Designing a nanobody against a DUF5071 protein

The target is a DUF5071 domain-containing protein from the Telluria group of bacteria. The site is a largely helical surface mixing aromatic, aliphatic and charged side chains.

Target sequence: MPNSTKLTDKSDTRAAEAIVAAGGAAAPELLEWVQDINWPVAKILAPFLASAGSNVVPEIRQIFASNDDTWKWSVVVGVVAKSSELIALLRPELERIVHAPTVGERSEGLEQFVAKLLESA

Starting nanobody: QVQLVESGGGLVRPGGSLRLSCAASGSTSSILVMGWYRQAPGKQRELVARITSRGYTRYADSVKGRFTISRDNAKNAVYLQMNSLKPEDTAVYYCNAYSFSGDPSEYWGQGTQVTVSS

Computed backbone of the complex, before any changes:
């Protein structure tokens, strides 16, 4: 298959829609296109990634261990919060955000959001 | 159901100031984070500033030191004081809120135009 389904631009929603329409398990590398939930492609890809189950957990753990607080926010609100399976699988990491947030996580609003997320889970 | 209404936009000369207001109504008790985004013609919407209900703030690098976000939890309002305005600040400014009442929800205002021009 040609690389026409490969993303190269955060505003190329046609390519993002084609990736989702092709189906199958969401590739964990698609998380790089959810660095900011307000990117047009991120809004399309996040629900697809939420359906991936444990397949995306290792990459999400790496994001939570990073210093990219916008990426953490995007993944939490767009992907993890939309999947009861992911909330359960990532519960230790989510609890760390609540109980030992970094300064950036606090300023991004992650501590407060994740606390509410875990209360409802 | 949260509705966000922006006000305070307008035309201002470089170096001038504007104060934007955003009033939230409806089911506002579950709002955790509010903020401002902006979108110039042909550009992507970008974060300007955000503030949590506990008052923690974050700013885009391009506005640090010039813009101040504040929040009045009793009035369910967020404000953006914009000082030392530049032509590159010209954009539609959108109020944004994230709430959590059983499910996470995102809300946007209709936008208010800010034009910085001589």
């Amino acid at each position: 298959m040609p690389n026409s389904t490969k993303l190269t631009d955060k505003s190329d929603t046609r390519a993002a829609e084609a990736i989702v329409a092709a189906g199958g398990a969401a590739a964990p590398e698609l998380l790089e296109w959810v660095q900011d939930i307000n990117w047009p492609v991120a809004k399309i890809l996040a629900p697809f990634l939420a359906s991936a189950g444990s397949n995306v957990v290792p990459e999400i753990r790496q994001i939570f261990a990073s210093n990219d607080d916008t990426w953490k926010w995007s993944v939490v609100v767009g992907v993890v919060a939309k999947s009861s399976e992911l909330i359960a699988l990532l519960r230790p990491e989510l609890e760390r955000i609540v109980h030992a947030p970094t300064v950036g996580e606090r300023s991004e609003g992650l501590e407060q959001f994740v606390a509410k997320l875990l209360e409802s889970a | 159901q949260v509705q966000l209404v922006e006000s305070g936009g307008g035309l201002v000369r470089p170096g001038g100031s504007l104060r934007l207001s955003c009033a939230a109504s409806g089911s506002t008790s579950s709002i955790l984070v509010m903020g401002w985004y902006r979108q110039a013609p042909g550009k992507q919407r970008e974060l300007v500033a955000r503030i949590t209900s506990r008052g923690y703030t974050r700013y885009a690098d391009s506005v640090k030191g010039r813009f101040t976000i504040s929040r009045d939890n009793a009035k369910n309002a967020v404000y953006l004081q914009m000082n030392s305005l530049k032509p590159e600040d010209t954009a539609v400014y959108y109020c944004n809120a994230y709430s959590f009442s059983g499910d996470p929800s995102e809300y946007w205002g209709q936008g208010t135009q800010v034009t910085v021009s001589s």

All structures and outcomes here are model predictions, not laboratory measurements. Residues are numbered sequentially along each chain, not by an antibody scheme. Every mutation is made in the binder, and each mutant is compared with the working design, the best so far.

Q: Is isoleucine in place of Arg50, in CDR2, a predicted improvement?

A: No, it is a large step backward. Arg50 lies against the target's Trp73 and Glu108 and hydrogen-bonds to the Glu108 backbone. Isoleucine is shorter and cannot donate that bond, which may be why no reliable binding pose emerges.

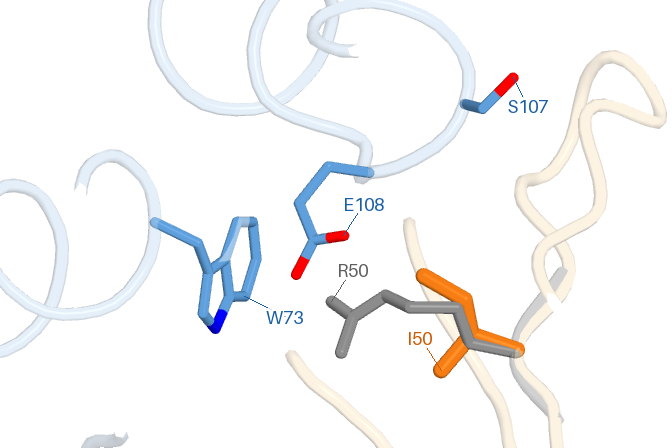
Isoleucine in place of Arg50, overlaid on the earlier pose near Trp73 and Glu108, with the old side chain gray, the new one orange and target residues blue. Here and below, any dashes link polar atoms that lie close in one sampled model; the discussion ignores those that don't recur across predictions.

Q: Do tryptophan in place of Tyr56 and isoleucine in place of Pro104 make the binder stick better in the model?

A: Yes, predicted binding improves, and this becomes the working design. In CDR2, Trp56 rests on the target's Arg106 as tyrosine did. In CDR3, Ile104 keeps the target's Phe113 and trades Ala81 and Lys82 for Val77, which the binder's Tyr98 releases. A broader ring or better hydrophobic packing could each help, but their effects are not separated.

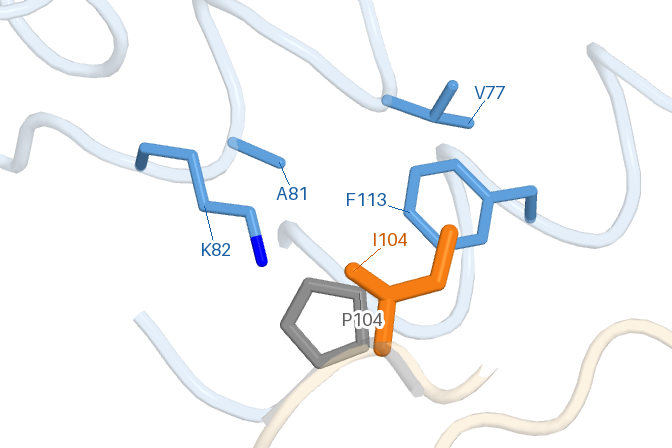
Isoleucine in place of Pro104, with the target's Val77, Ala81, Lys82 and Phe113.

Q: True or false: leucine in place of Val33, with arginine in place of Thr52, boosts predicted affinity.

A: False; it falls sharply, and the model cannot place the binder with confidence. Val33, in CDR1, touched the target's Trp73, while Thr52, in CDR2, hydrogen-bonded to its Gln112. Either larger side chain might crowd the interface.

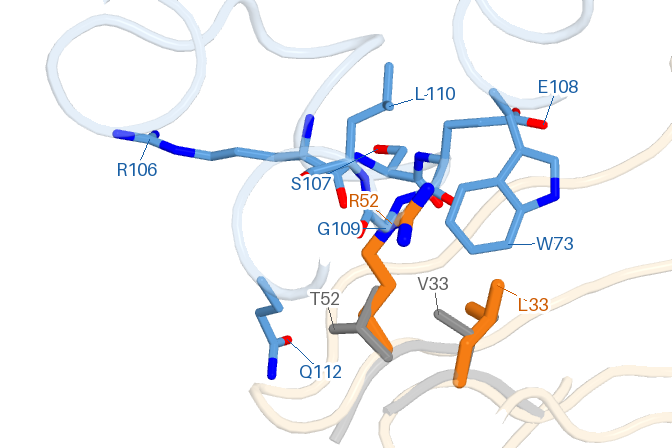
Leucine in place of Val33 and arginine in place of Thr52, overlaid on the earlier pose near the target's Trp73 and Gln112.

Q: Is leucine in place of Ile104 expected to beat the working design?

A: No, it is on par. Both isomers touch the target's Val77 and Phe113, suggesting that this hydrophobic patch is indifferent to where the side chain branches.

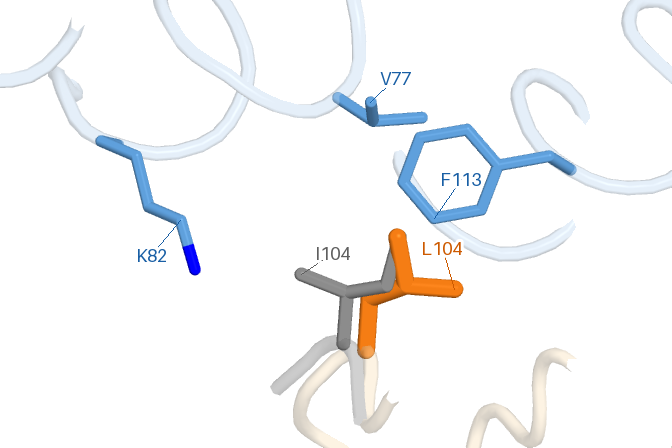
Leucine in place of Ile104, with the target's Val77 and Phe113.

Q: Does tryptophan in place of Leu32, in CDR1, tighten modelled binding?

A: No, it makes it much worse. Leucine sits against the target's Phe113 and Lys116. Tryptophan keeps Phe113, leaves Lys116, reaches Trp73 and Gly109, and hydrogen-bonds to the Gly109 backbone. Meanwhile the binder's Arg50 stops packing against the target's Glu108, so the bulky ring may disturb more than it adds.

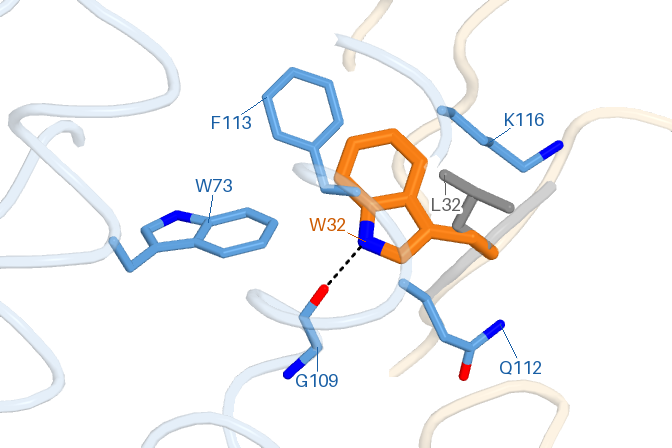
Tryptophan in place of Leu32, with the target's Trp73, Gly109, Phe113 and Lys116.

Q: True or false: tryptophan in place of Arg50 raises computed affinity.

A: False; it drops steeply, with no credible pose. In the working design, Arg50 also forms a salt bridge with the target's Glu108. A rigid, neutral ring offers no such pairing, and size alone seems a poor substitute.

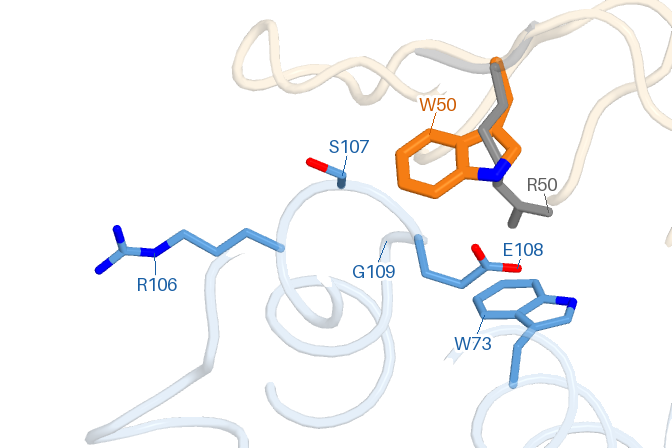
Tryptophan in place of Arg50, overlaid on the earlier pose near the target's Trp73 and Glu108.

Q: Is the mutant with isoleucine in place of Val33 and valine in place of Ile104 predicted to bind better?

A: No, it is about equal. Ile33 keeps the target's Trp73 and adds Gly109, while Val104 still reaches its Val77 and Phe113. Small aliphatic changes appear tolerated, at least together.

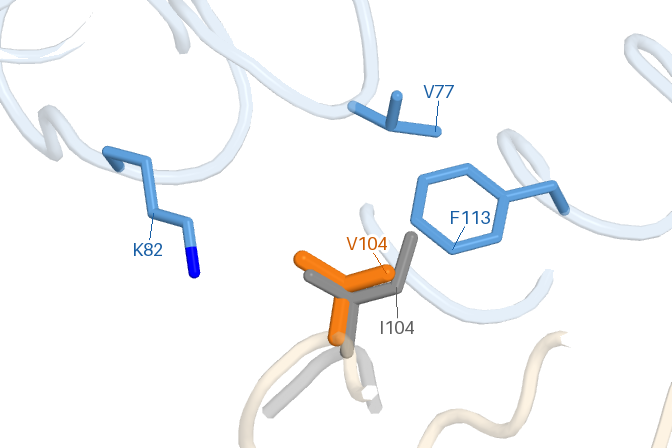
Valine in place of Ile104, with the target's Val77 and Phe113.

Q: Would asparagine in place of Arg58, in CDR2, give a firmer predicted hold?

A: No, the hold weakens. Arg58 hydrogen-bonds to the target's Thr70, lies along Ser107 and Glu108, and forms a salt bridge with Glu108. Asparagine keeps Ser107 and hydrogen-bonds to Glu108, but loses Thr70 and the charge pairing, probably only a partial replacement.

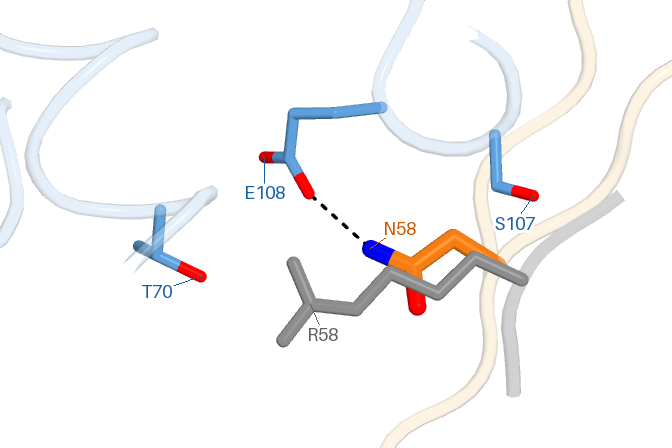
Asparagine in place of Arg58, with the target's Thr70, Ser107 and Glu108.

Q: True or false: leucine in place of Thr57, in CDR2, increases modelled affinity.

A: False; it stays level. This position hydrogen-bonds to the target's Ser107 through its own backbone, which leucine does equally well.

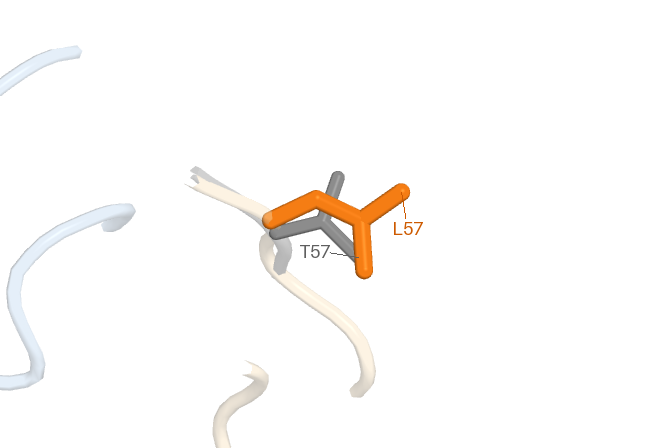
Leucine in place of Thr57, with no target residue close enough to be drawn.

Q: Are histidine in place of Phe100 and glycine in place of Ile104 together a predicted advance?

A: No, they are a major setback, leaving the pose uncertain. Phe100, in CDR3, covered the target's Phe113, Lys116, Leu117 and Ser120, and Ile104 its Val77 and Phe113. Both mutations remove hydrophobic surface, and glycine may also loosen the loop.

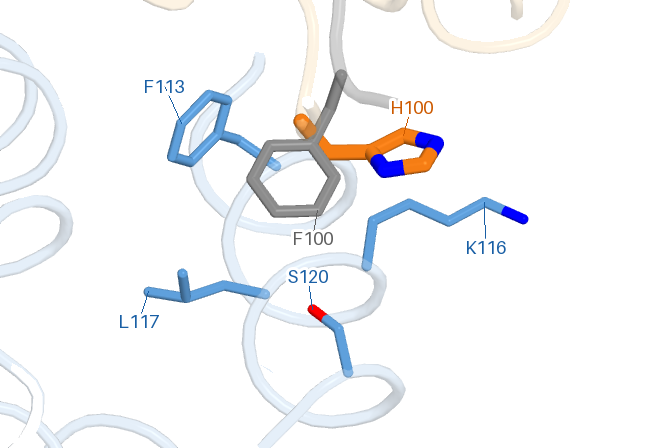
Histidine in place of Phe100, with the target's Phe113, Lys116, Leu117 and Ser120.

Q: Does leucine in place of Arg50 help the binder stick in the model?

A: No, predicted binding is far worse, without a dependable pose. Leucine might suit the target's Trp73, but like isoleucine it offers Glu108 neither charge nor a side-chain hydrogen bond.

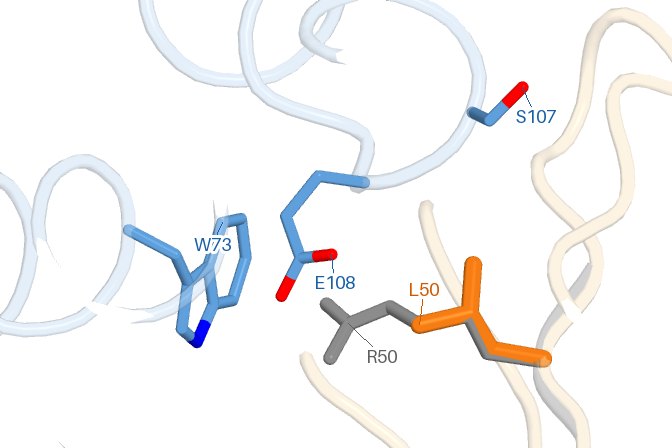
Leucine in place of Arg50, overlaid on the earlier pose near the target's Trp73 and Glu108.

Q: True or false: histidine in place of Tyr98, in CDR3, lifts expected affinity.

A: False; it goes down. Histidine still meets the target's Trp73, though its smaller, more polar ring may pack less well. The binder's Arg54 also loses its salt bridge with the target's Glu111.

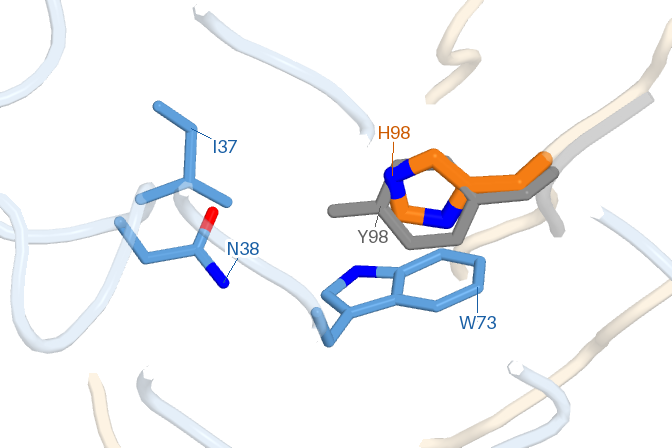
Histidine in place of Tyr98, with the target's Ile37, Asn38 and Trp73.

Q: Is the mutant with glutamine in place of Trp56 and histidine in place of Thr57 a computed improvement?

A: No, it roughly matches the working design. Gln56 still leans on the target's Arg106, and His57 keeps the backbone bond to its Ser107. An aromatic ring at 56 therefore seems dispensable.

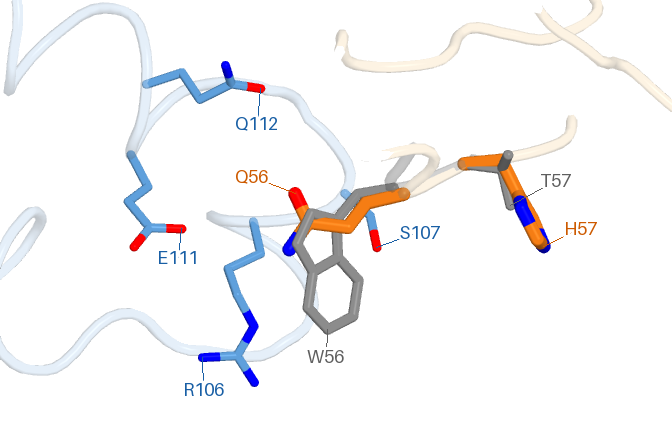
Glutamine in place of Trp56 and histidine in place of Thr57, with the target's Arg106 and Ser107.

Q: Do histidine in place of Arg50 and asparagine in place of Arg58 strengthen predicted binding?

A: No, they weaken it greatly, and no convincing pose remains. Both salt bridges to the target's Glu108 are given up. Asn58 alone cost less, which suggests that the short, mostly neutral histidine adds to the damage.

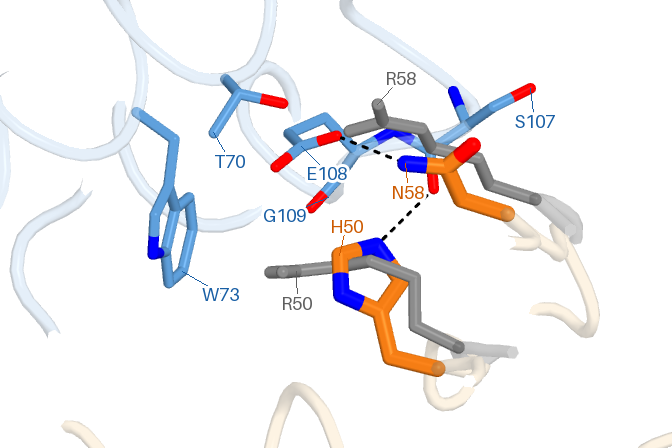
Histidine in place of Arg50 and asparagine in place of Arg58, with the target's Thr70, Trp73 and Glu108.

Q: True or false: tyrosine in place of Arg58 boosts affinity in the model.

A: False; predicted affinity plunges, and the binder's placement becomes doubtful. Like asparagine, tyrosine has no charge for the target's Glu108, and its stiff ring may also fit badly beside Thr70 and Ser107.

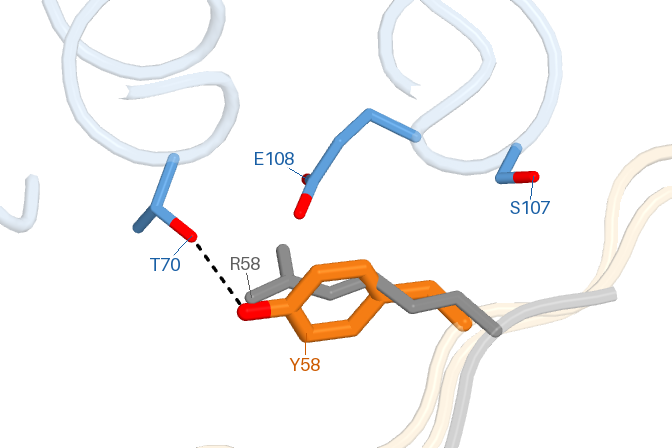
Tyrosine in place of Arg58, with the target's Thr70, Ser107 and Glu108.

Q: Is histidine in place of Phe100, on its own, a predicted gain?

A: No, it is a large loss even with Ile104 intact. Histidine keeps the target's Phe113, Lys116 and Leu117 but not Ser120. The binder's Tyr98 regains the target's Val77, while Arg50 no longer packs against Glu108. A polar ring probably suits this greasy patch poorly.

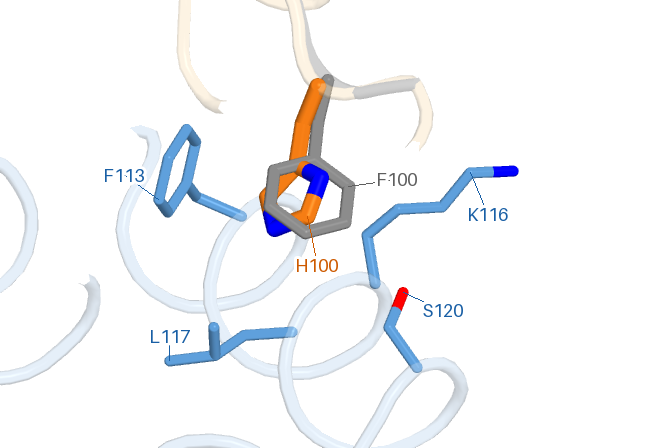
Histidine in place of Phe100, with the target's Phe113, Lys116, Leu117 and Ser120.

Q: Does methionine in place of Tyr98 improve the modelled grip?

A: No, it becomes much poorer, with no trustworthy pose. Histidine did less harm, so the target's Trp73 may prefer a flat ring here to a flexible chain.

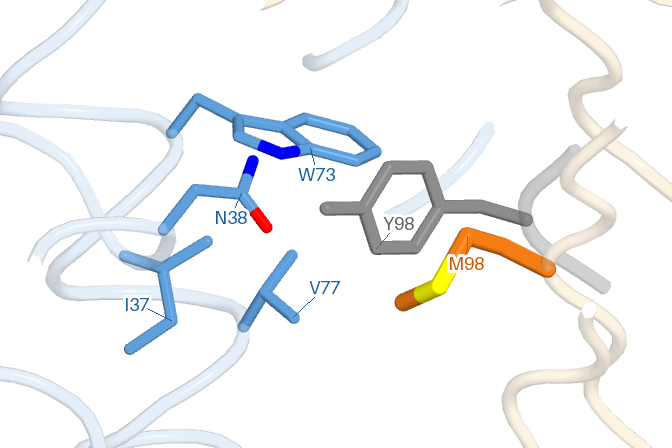
Methionine in place of Tyr98, with the target's Trp73 and Val77.

Q: True or false: aspartate in place of Arg54, in CDR2, raises predicted affinity.

A: True, it goes up, and this becomes the working design. Asp54 still touches the target's Gln112 but loses the backbone hydrogen bond to it, and the salt bridge with Glu111 gives way to neighboring negative charges. The binder's Thr52 also loses its bond to Gln112. These contacts do not explain the gain.

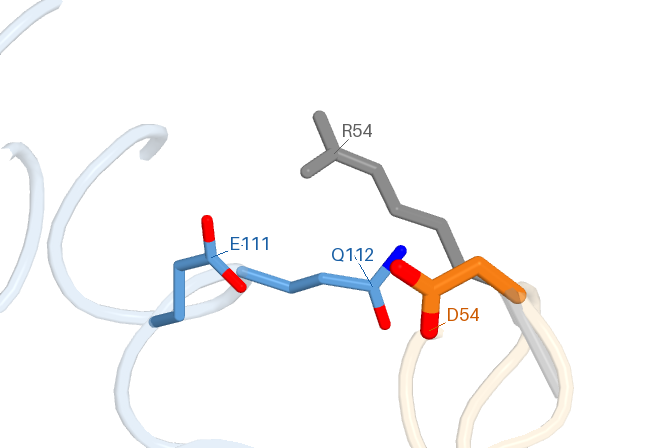
Aspartate in place of Arg54, with the target's Glu111 and Gln112.

Q: Is the mutant with tyrosine in place of both Leu32 and Ile104 expected to bind better?

A: No, it falls far behind. Tyr32 leaves the target's Phe113 and Lys116 and only grazes Gln112, while Tyr104 keeps Val77 and Phe113 and adds Lys82. The binder's Gln44 gains the target's Pro40, and Asp54 no longer sits close to Glu111. The earlier tryptophan result makes position 32 the likelier cause, though neither tyrosine is tested alone.

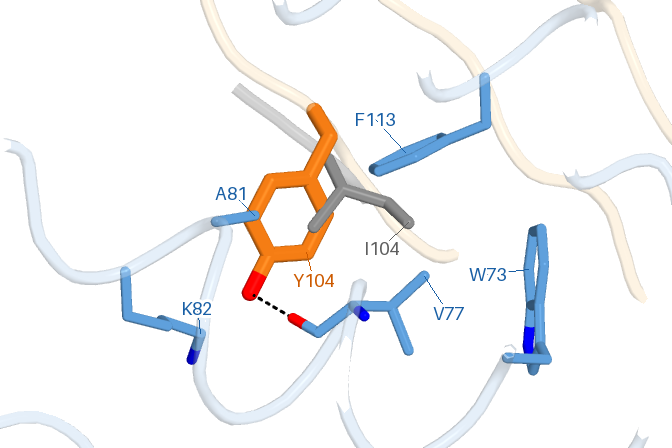
Tyrosine in place of Ile104, with the target's Val77, Lys82 and Phe113.

The best design carries tryptophan in place of Tyr56, isoleucine in place of Pro104 and aspartate in place of Arg54. It is predicted to bind far better than the starting nanobody, with a confidently modelled interface.

Final sequence: QVQLVESGGGLVRPGGSLRLSCAASGSTSSILVMGWYRQAPGKQRELVARITSDGWTRYADSVKGRFTISRDNAKNAVYLQMNSLKPEDTAVYYCNAYSFSGDISEYWGQGTQVTVSS

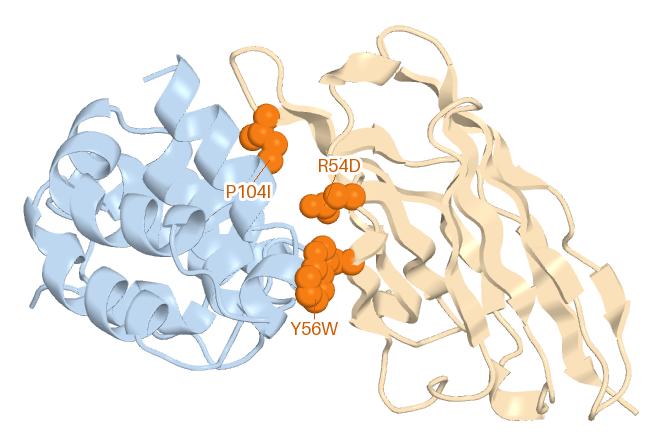
The final complex, with the target pale blue, the binder pale orange and side chains that differ from the start as orange spheres.

The predictions favor long, positive side chains facing the target's Glu108: the binder's Arg50 and Arg58, where every replacement tried does worse. They also favor hydrophobic cover for the target's Phe113, from Leu32, Phe100 and an aliphatic residue at 104, and the ring of Tyr98 against its Trp73. Binder positions 56 and 57 are permissive, and aspartate is preferred to arginine at 54 despite the target's nearby Glu111. Framework contacts with the target's Lys10, Ser11 and Asn38, and the salt bridge from the binder's Glu106 to its Lys43, are untested. The predictions argue against neutral residues at 50 or 58, large rings at 32, histidine at 100, and histidine or methionine at 98.